# Substitutions in a minibinder against BioH

The target is the pimeloyl-ACP methyl ester esterase BioH from Alteromonadaceae.

Target sequence: MIFYESSHSQSPLISRTYGAENPNAVDTDKPVLVMLHGWGLNSGVWHSVIPLLAEHFTVISIDLPGFGTNSRQLPKDYSLAHISEWVSACIPMASIVLGWSMGGLVAQHIALQAPEKVKRLVTVASTPCFEQKADWHGIKPNVLNAFEQQLEADFGKTLARFLAIQALGSPSAKADIKQIQRHVRKFSAPSPVALLAGLQLLSSVDLRHTIASISCPTLRIYGRLDSLVPADGIPLIQALQPDCVSKIIQHAAHAPFISHPREWVELIVEFGT

Starting binder sequence: EKFYLLEITLKDDDGNDRTFFVQVTRKEDGNGNITLDFQVLDADEDDEPSEAEYSFLYDYAKAWVEAQ

Predicted starting complex, target first:
């Protein structure tokens, strides 16, 4: 798919717009869909779905600070607020904003802090709080702590382990992992600073007390087999944002756009058009 | 169905570590019969297991899951 890159006056990040060689070739009748990837990865994860989405949307991908095209761009303090500020500056007014996994934390934060940027919110395999609590389903704290320790010892092995966990339960797990790696490898290696800070965000960010204030229509897509965002937690997330629409892809794990691309695209198109 | 993920490290002929992730899917039918399905997951196309490695990974993962 052809694309062009854009720089932004209020952010050091680069964004990509697909389906046109330059801004003058963009179909202005299509709504804008902005896509944010998950921890440790980059916009290569969208490779197979971008052609399908571009039939209906002006598709924009943004690599998070320290990843992909933005691998050298790090805020002084890698906080949810700081990375979201840089991402938000790349987002056109009244966009559909989609966040996968950790990118879902960024998307939710932007919908709260800059609602004029977010006409509609989509989260994919995401949650307001990834860490398990006494009354909340999520990733056990000892699992997150183990990832942080392993990351400091070996970045490559820890990334591979995280991909394996994301795919756990998928009947096509091996193929899913290979597809992700094939396209993610075309980008610069992730920043070690962003890798560690991203794990710390997954363990510390808790948006449960604020997501009720998201004022835009919201679609939350989950894989039933997802081990990082357990299906048992979906009703608890729904209870915190009662007006959101929850959709579950029955045979998908943490990356439903990889294992079930057409079913997933249909949900996005139905919601966004 | 129940899913297990194992991390198994083997040595190659040169003595270098090779790490594999093995997904085991445990299925129980309506008659109580248990079947185990295996996928050797790698994050890199160059890390495919040899037949000997695959045989070892299969036997090890099967024994481990059956002990759970």

All structures and binding effects here are computed, and none has been tested experimentally.

## 1. F21→P + D44→L

Binder F21, on strand 2, lies against the target's helical A160, R161 and A164, while binder loop residue D44 grazes target R185. With F21→P + D44→L, the binder is predicted to bind less avidly than the starting design. No reliable docking emerges. Proline removes an aromatic ring and probably disturbs the strand, although the two substitutions cannot be separated.

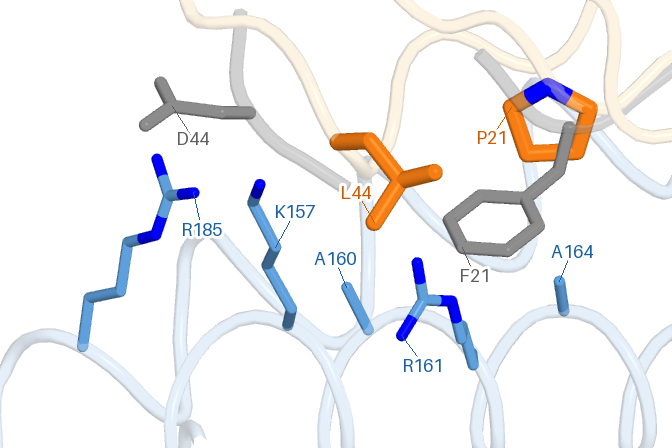
F21→P + D44→L near target A160, R161, A164 and R185, with old side chains gray, new ones orange and target residues blue. Each close-up shows one of several predicted models, with close polar atoms joined by dashes; a bond that most other predictions lack is treated as absent in the text.

## 2. Q23→R

Here we examine Q23→R on strand 2, where the binder's glutamine touches target L168 and hydrogen-bonds to the backbone of G169 and S170. Predicted binding is diminished. The binder's placement becomes uncertain, perhaps because arginine is too long to reproduce the amide's bonds to this loop.

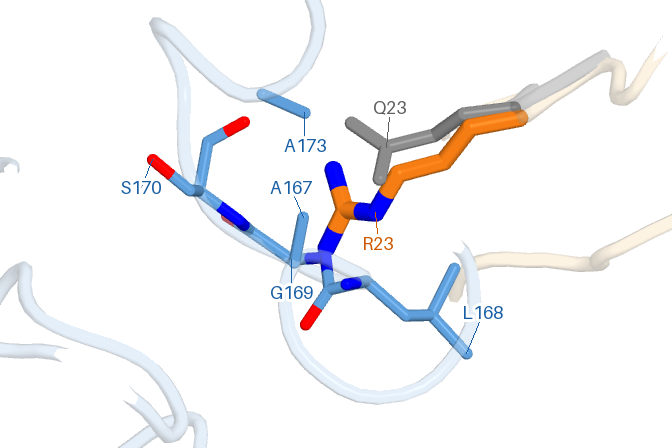
Q23→R overlaid on the earlier pose, beside target L168, G169 and S170.

## 3. Q23→W + V40→I

This design replaces the same loop-binding glutamine along with binder V40, which brushes target K174. With Q23→W + V40→I applied, predicted binding is much reduced. The complex is poorly defined. Losing the glutamine's hydrogen bonds is a plausible cause, though V40→I may contribute.

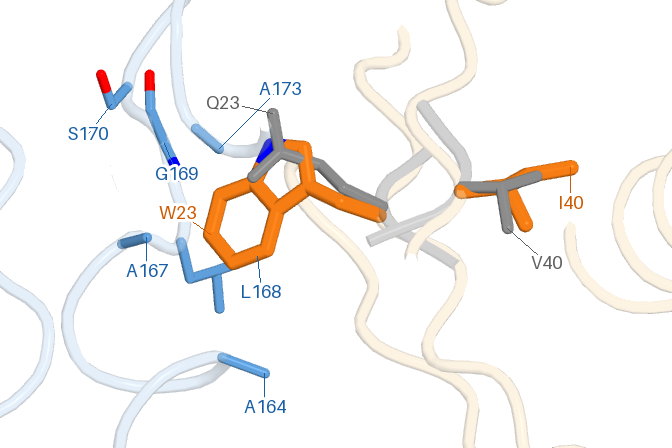
Q23→W + V40→I overlaid on the earlier pose, near target L168, G169, S170 and A173.

## 4. E48→D

E48→D shortens a binder loop residue that forms salt bridges with target K174 and K178. Predicted engagement is comparable to that of the best design so far, and the substitution is not kept. Aspartate retains the K174 bridge alone, and binder T19 stops resting against target K157. Those lost contacts appear dispensable.

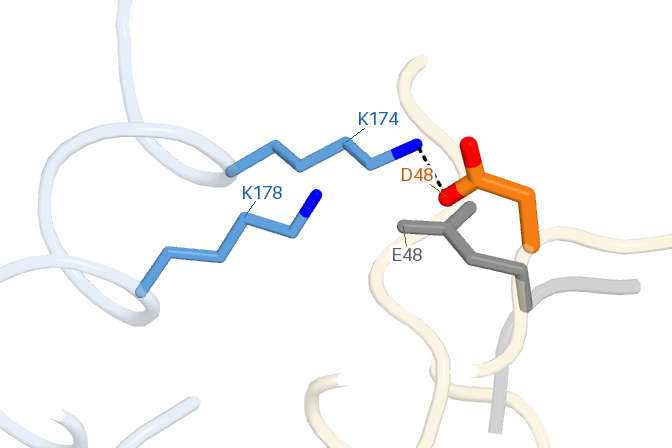
E48→D with target K174 and K178.

## 5. E7→K + L41→F

Binder E7, on strand 1, pairs with target K157 and R161. Binder L41, on strand 3, nestles among target A164, A173, K174 and I177. Against the best design so far, E7→K + L41→F is predicted to be far worse. No dependable binding mode appears. I suspect repulsion between the new lysine and the basic helix, but the phenylalanine's share is unknown.

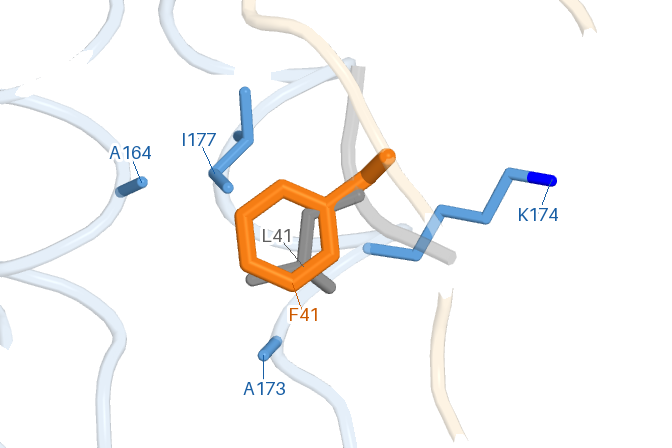
L41→F among target A164, A173, K174 and I177.

## 6. L5→I

Binder L5, on strand 1, meets the target's hydrophobic A164, I165 and L168. Once L5→I is made, the binder is expected to bind far more loosely. Its position on the target is unresolved. Isoleucine is just as greasy but branches closer to the backbone, so this patch probably selects for shape.

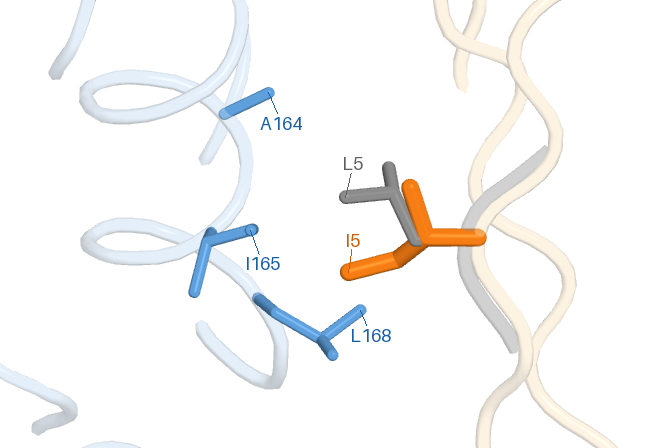
L5→I overlaid on the earlier pose, with target A164, I165 and L168.

## 7. F3→M

Binder F3, also on strand 1, covers target loop residues L168 and G169. With F3→M, the binder is predicted to bind far less avidly. No convincing complex results. A flat ring may sit against the exposed backbone at glycine better than a flexible methionine does.

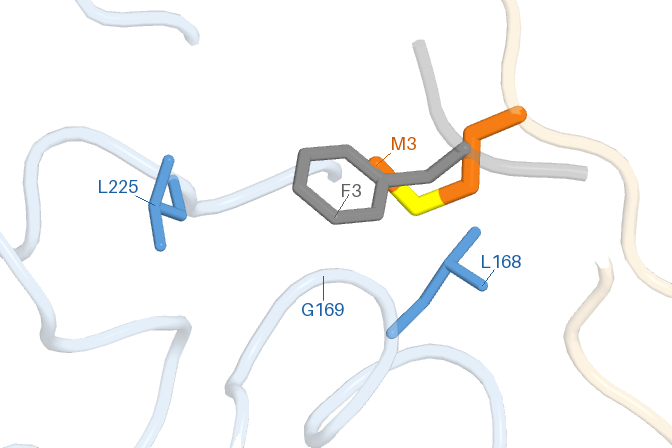
F3→M near target L168, G169 and L225.

## 8. E7→P + F21→L

E7→P + F21→L alters the binder's salt-bridge partner for target K157 and R161, and its ring over target A160, R161 and A164. Computed binding is greatly diminished, and the binder cannot be placed reliably. Lost charge pairing, a proline-distorted strand and a smaller hydrophobic surface could all contribute.

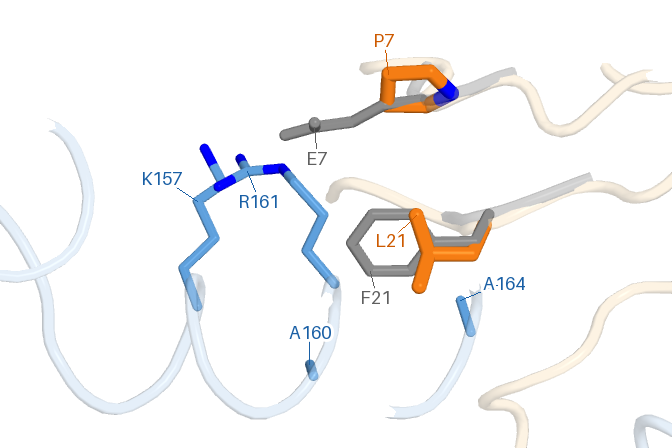
E7→P + F21→L overlaid on the earlier pose, with target K157, A160, R161 and A164.

## 9. Q39→Y

Binder Q39, on strand 3, hydrogen-bonds to the target backbone at S170, P171 and K174. With Q39→Y applied, binding is predicted to fall sharply. The docking is uncertain, but a bulky phenol seems unlikely to reproduce the hydrogen bonds of a slim amide.

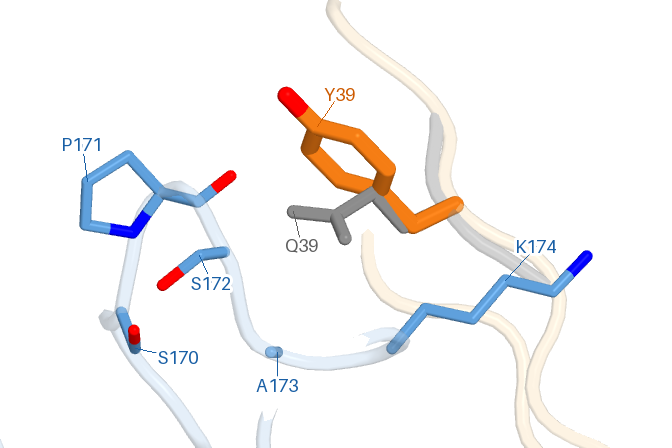
Q39→Y overlaid on the earlier pose, beside target S170 through K174.

## 10. V40→Q

V40→Q changes a binder residue on strand 3 that only skims target K174. Predicted engagement is reduced relative to the best design so far, with no well-defined complex. That marginal contact does not explain the loss; valine's preference for strands might.

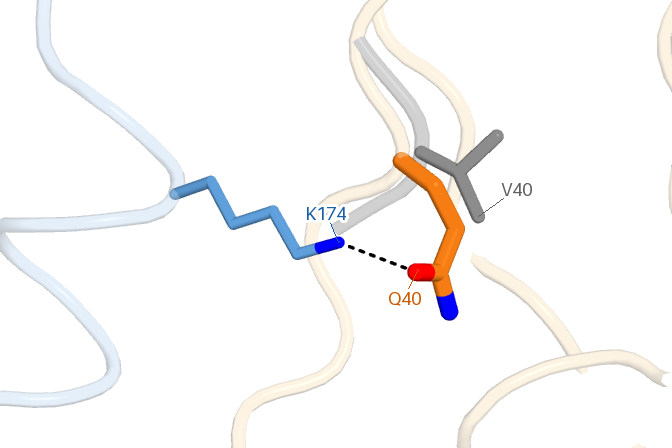
V40→Q near target K174.

## 11. E45→P

Binder E45 sits in a loop, in glancing contact with target R185. Compared with the best design so far, still the starting sequence, E45→P is predicted to be better, and it is carried forward. The proline rests against target R185. It may also stiffen the loop, lowering the cost of ordering it on binding.

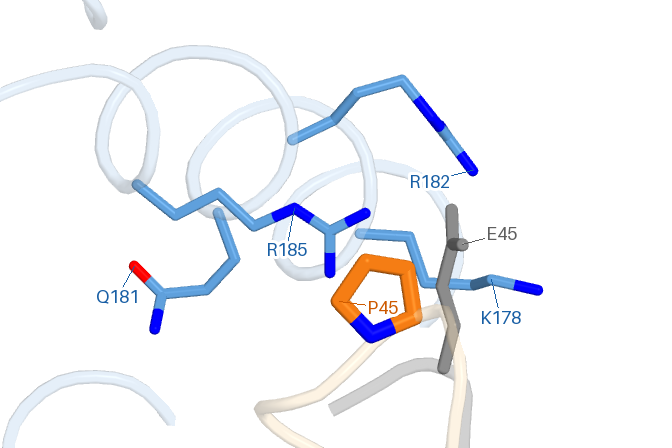
E45→P with target K178, Q181, R182 and R185.

## 12. Q39→Y + P45→Y

Binder Q39 now hydrogen-bonds to the backbone of target P171, A173 and K174, while binder P45 leans on target R185. Once both become tyrosine, the binder is expected to bind far more loosely. No trustworthy arrangement emerges. Given design 9, Q39→Y could account for this alone, so we learn little about P45→Y.

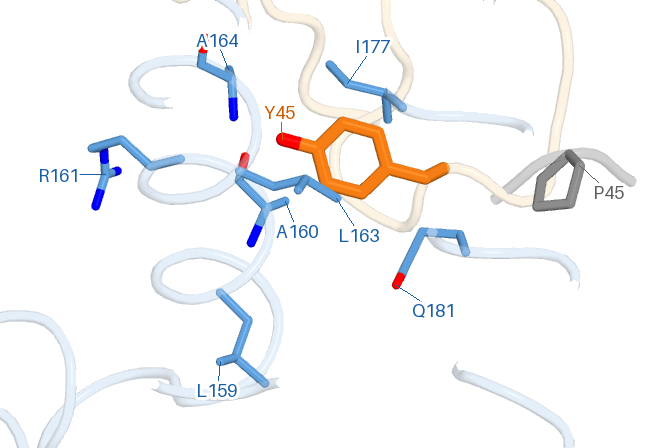
P45→Y overlaid on the earlier pose, near target A160, A164, I177 and Q181.

## 13. L41→W + D42→P

Binder L41 occupies the patch formed by target A164, A173, K174 and I177, and its neighbor D42 lightly touches target K174, I177 and K178. With L41→W + D42→P, the binder is predicted to bind far more avidly, and both substitutions are carried forward.

Tryptophan meets the same residues as leucine, while proline makes no persistent target contact. Binder E7 gains packing against target R161, binder Q39 against target S172, and the binder's V40 backbone hydrogen-bonds to target K174. Meanwhile, target R185 loses its contacts with binder D44 and P45, and target K174 loses a hydrogen bond with binder Y54. The indole may fill the patch more completely, and proline may fix the strand's end, but neither is tested alone.

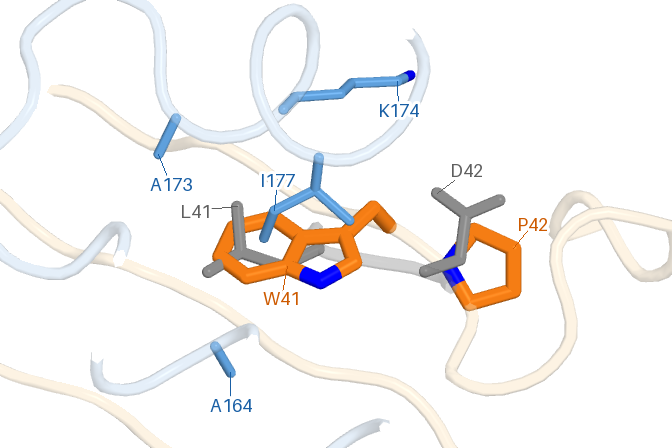
L41→W + D42→P with target A164, A173, K174 and I177.

## 14. E7→K

Here E7→K is examined alone, replacing a binder glutamate that lies along target R161 and forms a salt bridge with it. Predicted binding is greatly diminished relative to design 13. The binder has no clear placement, consistent with repulsion at the basic helix. Both earlier designs lacking this acid also fare poorly.

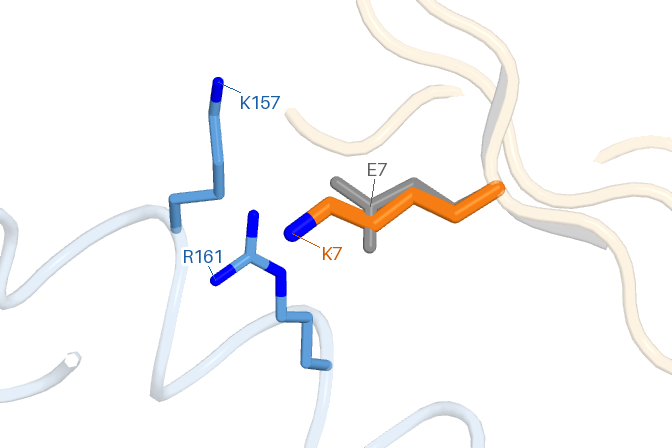
E7→K overlaid on the earlier pose, with target K157 and R161.

## 15. F3→D

In the best design so far, binder F3 contacts target L168, G169 and L225. With F3→D applied, predicted binding is reduced. Aspartate keeps only the G169 contact, probably being too short and polar for the leucines. Methionine's larger penalty arises in a different background, so the two replacements cannot be ranked directly.

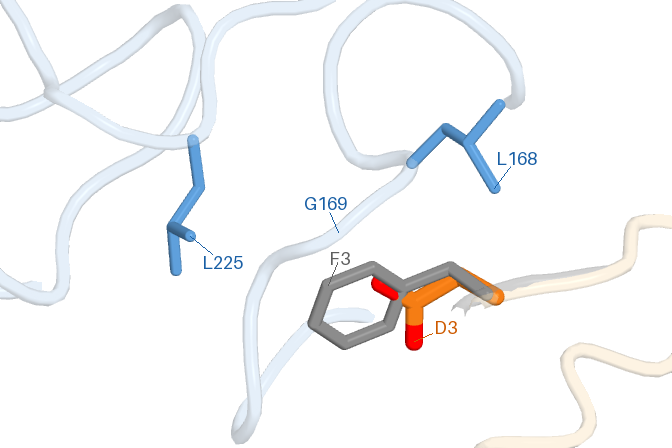
F3→D near target L168, G169 and L225.

## What the predictions favor

The best design overall is design 13, carrying L41→W + D42→P + E45→P, and it is predicted to bind far better than the start.

Final binder sequence: EKFYLLEITLKDDDGNDRTFFVQVTRKEDGNGNITLDFQVWPADPDDEPSEAEYSFLYDYAKAWVEAQ

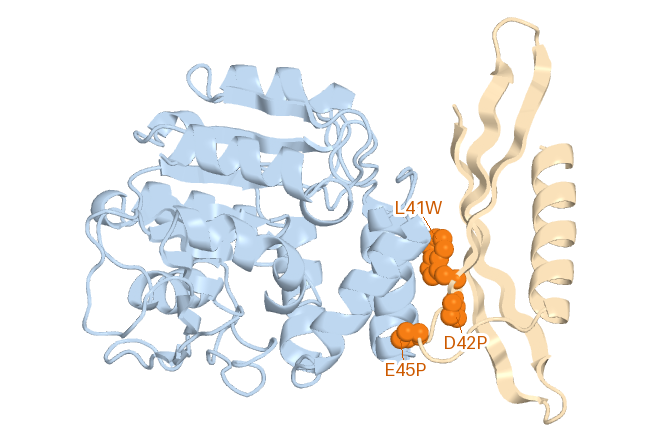
The whole final complex, with the target pale blue, the binder pale orange and side chains differing from the start as orange spheres.

The predictions favor a binder whose strands lay well-fitted hydrophobic side chains across the target's helices and intervening loop. That means phenylalanine at position 3 against target L168, G169 and L225, leucine at 5 against target A164 and I165, and probably an aromatic ring at 21 over target A160, R161 and A164. Tryptophan at 41, facing target A173 and I177, is favored together with proline at 42, and a loop proline at 45 is favored on its own.

The polar preferences are an acid at binder position 7, opposite target R161, and glutamines at 23 and 39 to hydrogen-bond with the target backbone between G169 and K174. Binder position 48 accepts either acid.

The modeled outcomes argue against positive charge at 7, larger side chains at 23 or 39, glutamine at 40 and probably proline at 7 or 21. Even the conservative-looking L5→I and F3→M are predicted to be costly, suggesting that this target needs matching shape as well as hydrophobicity.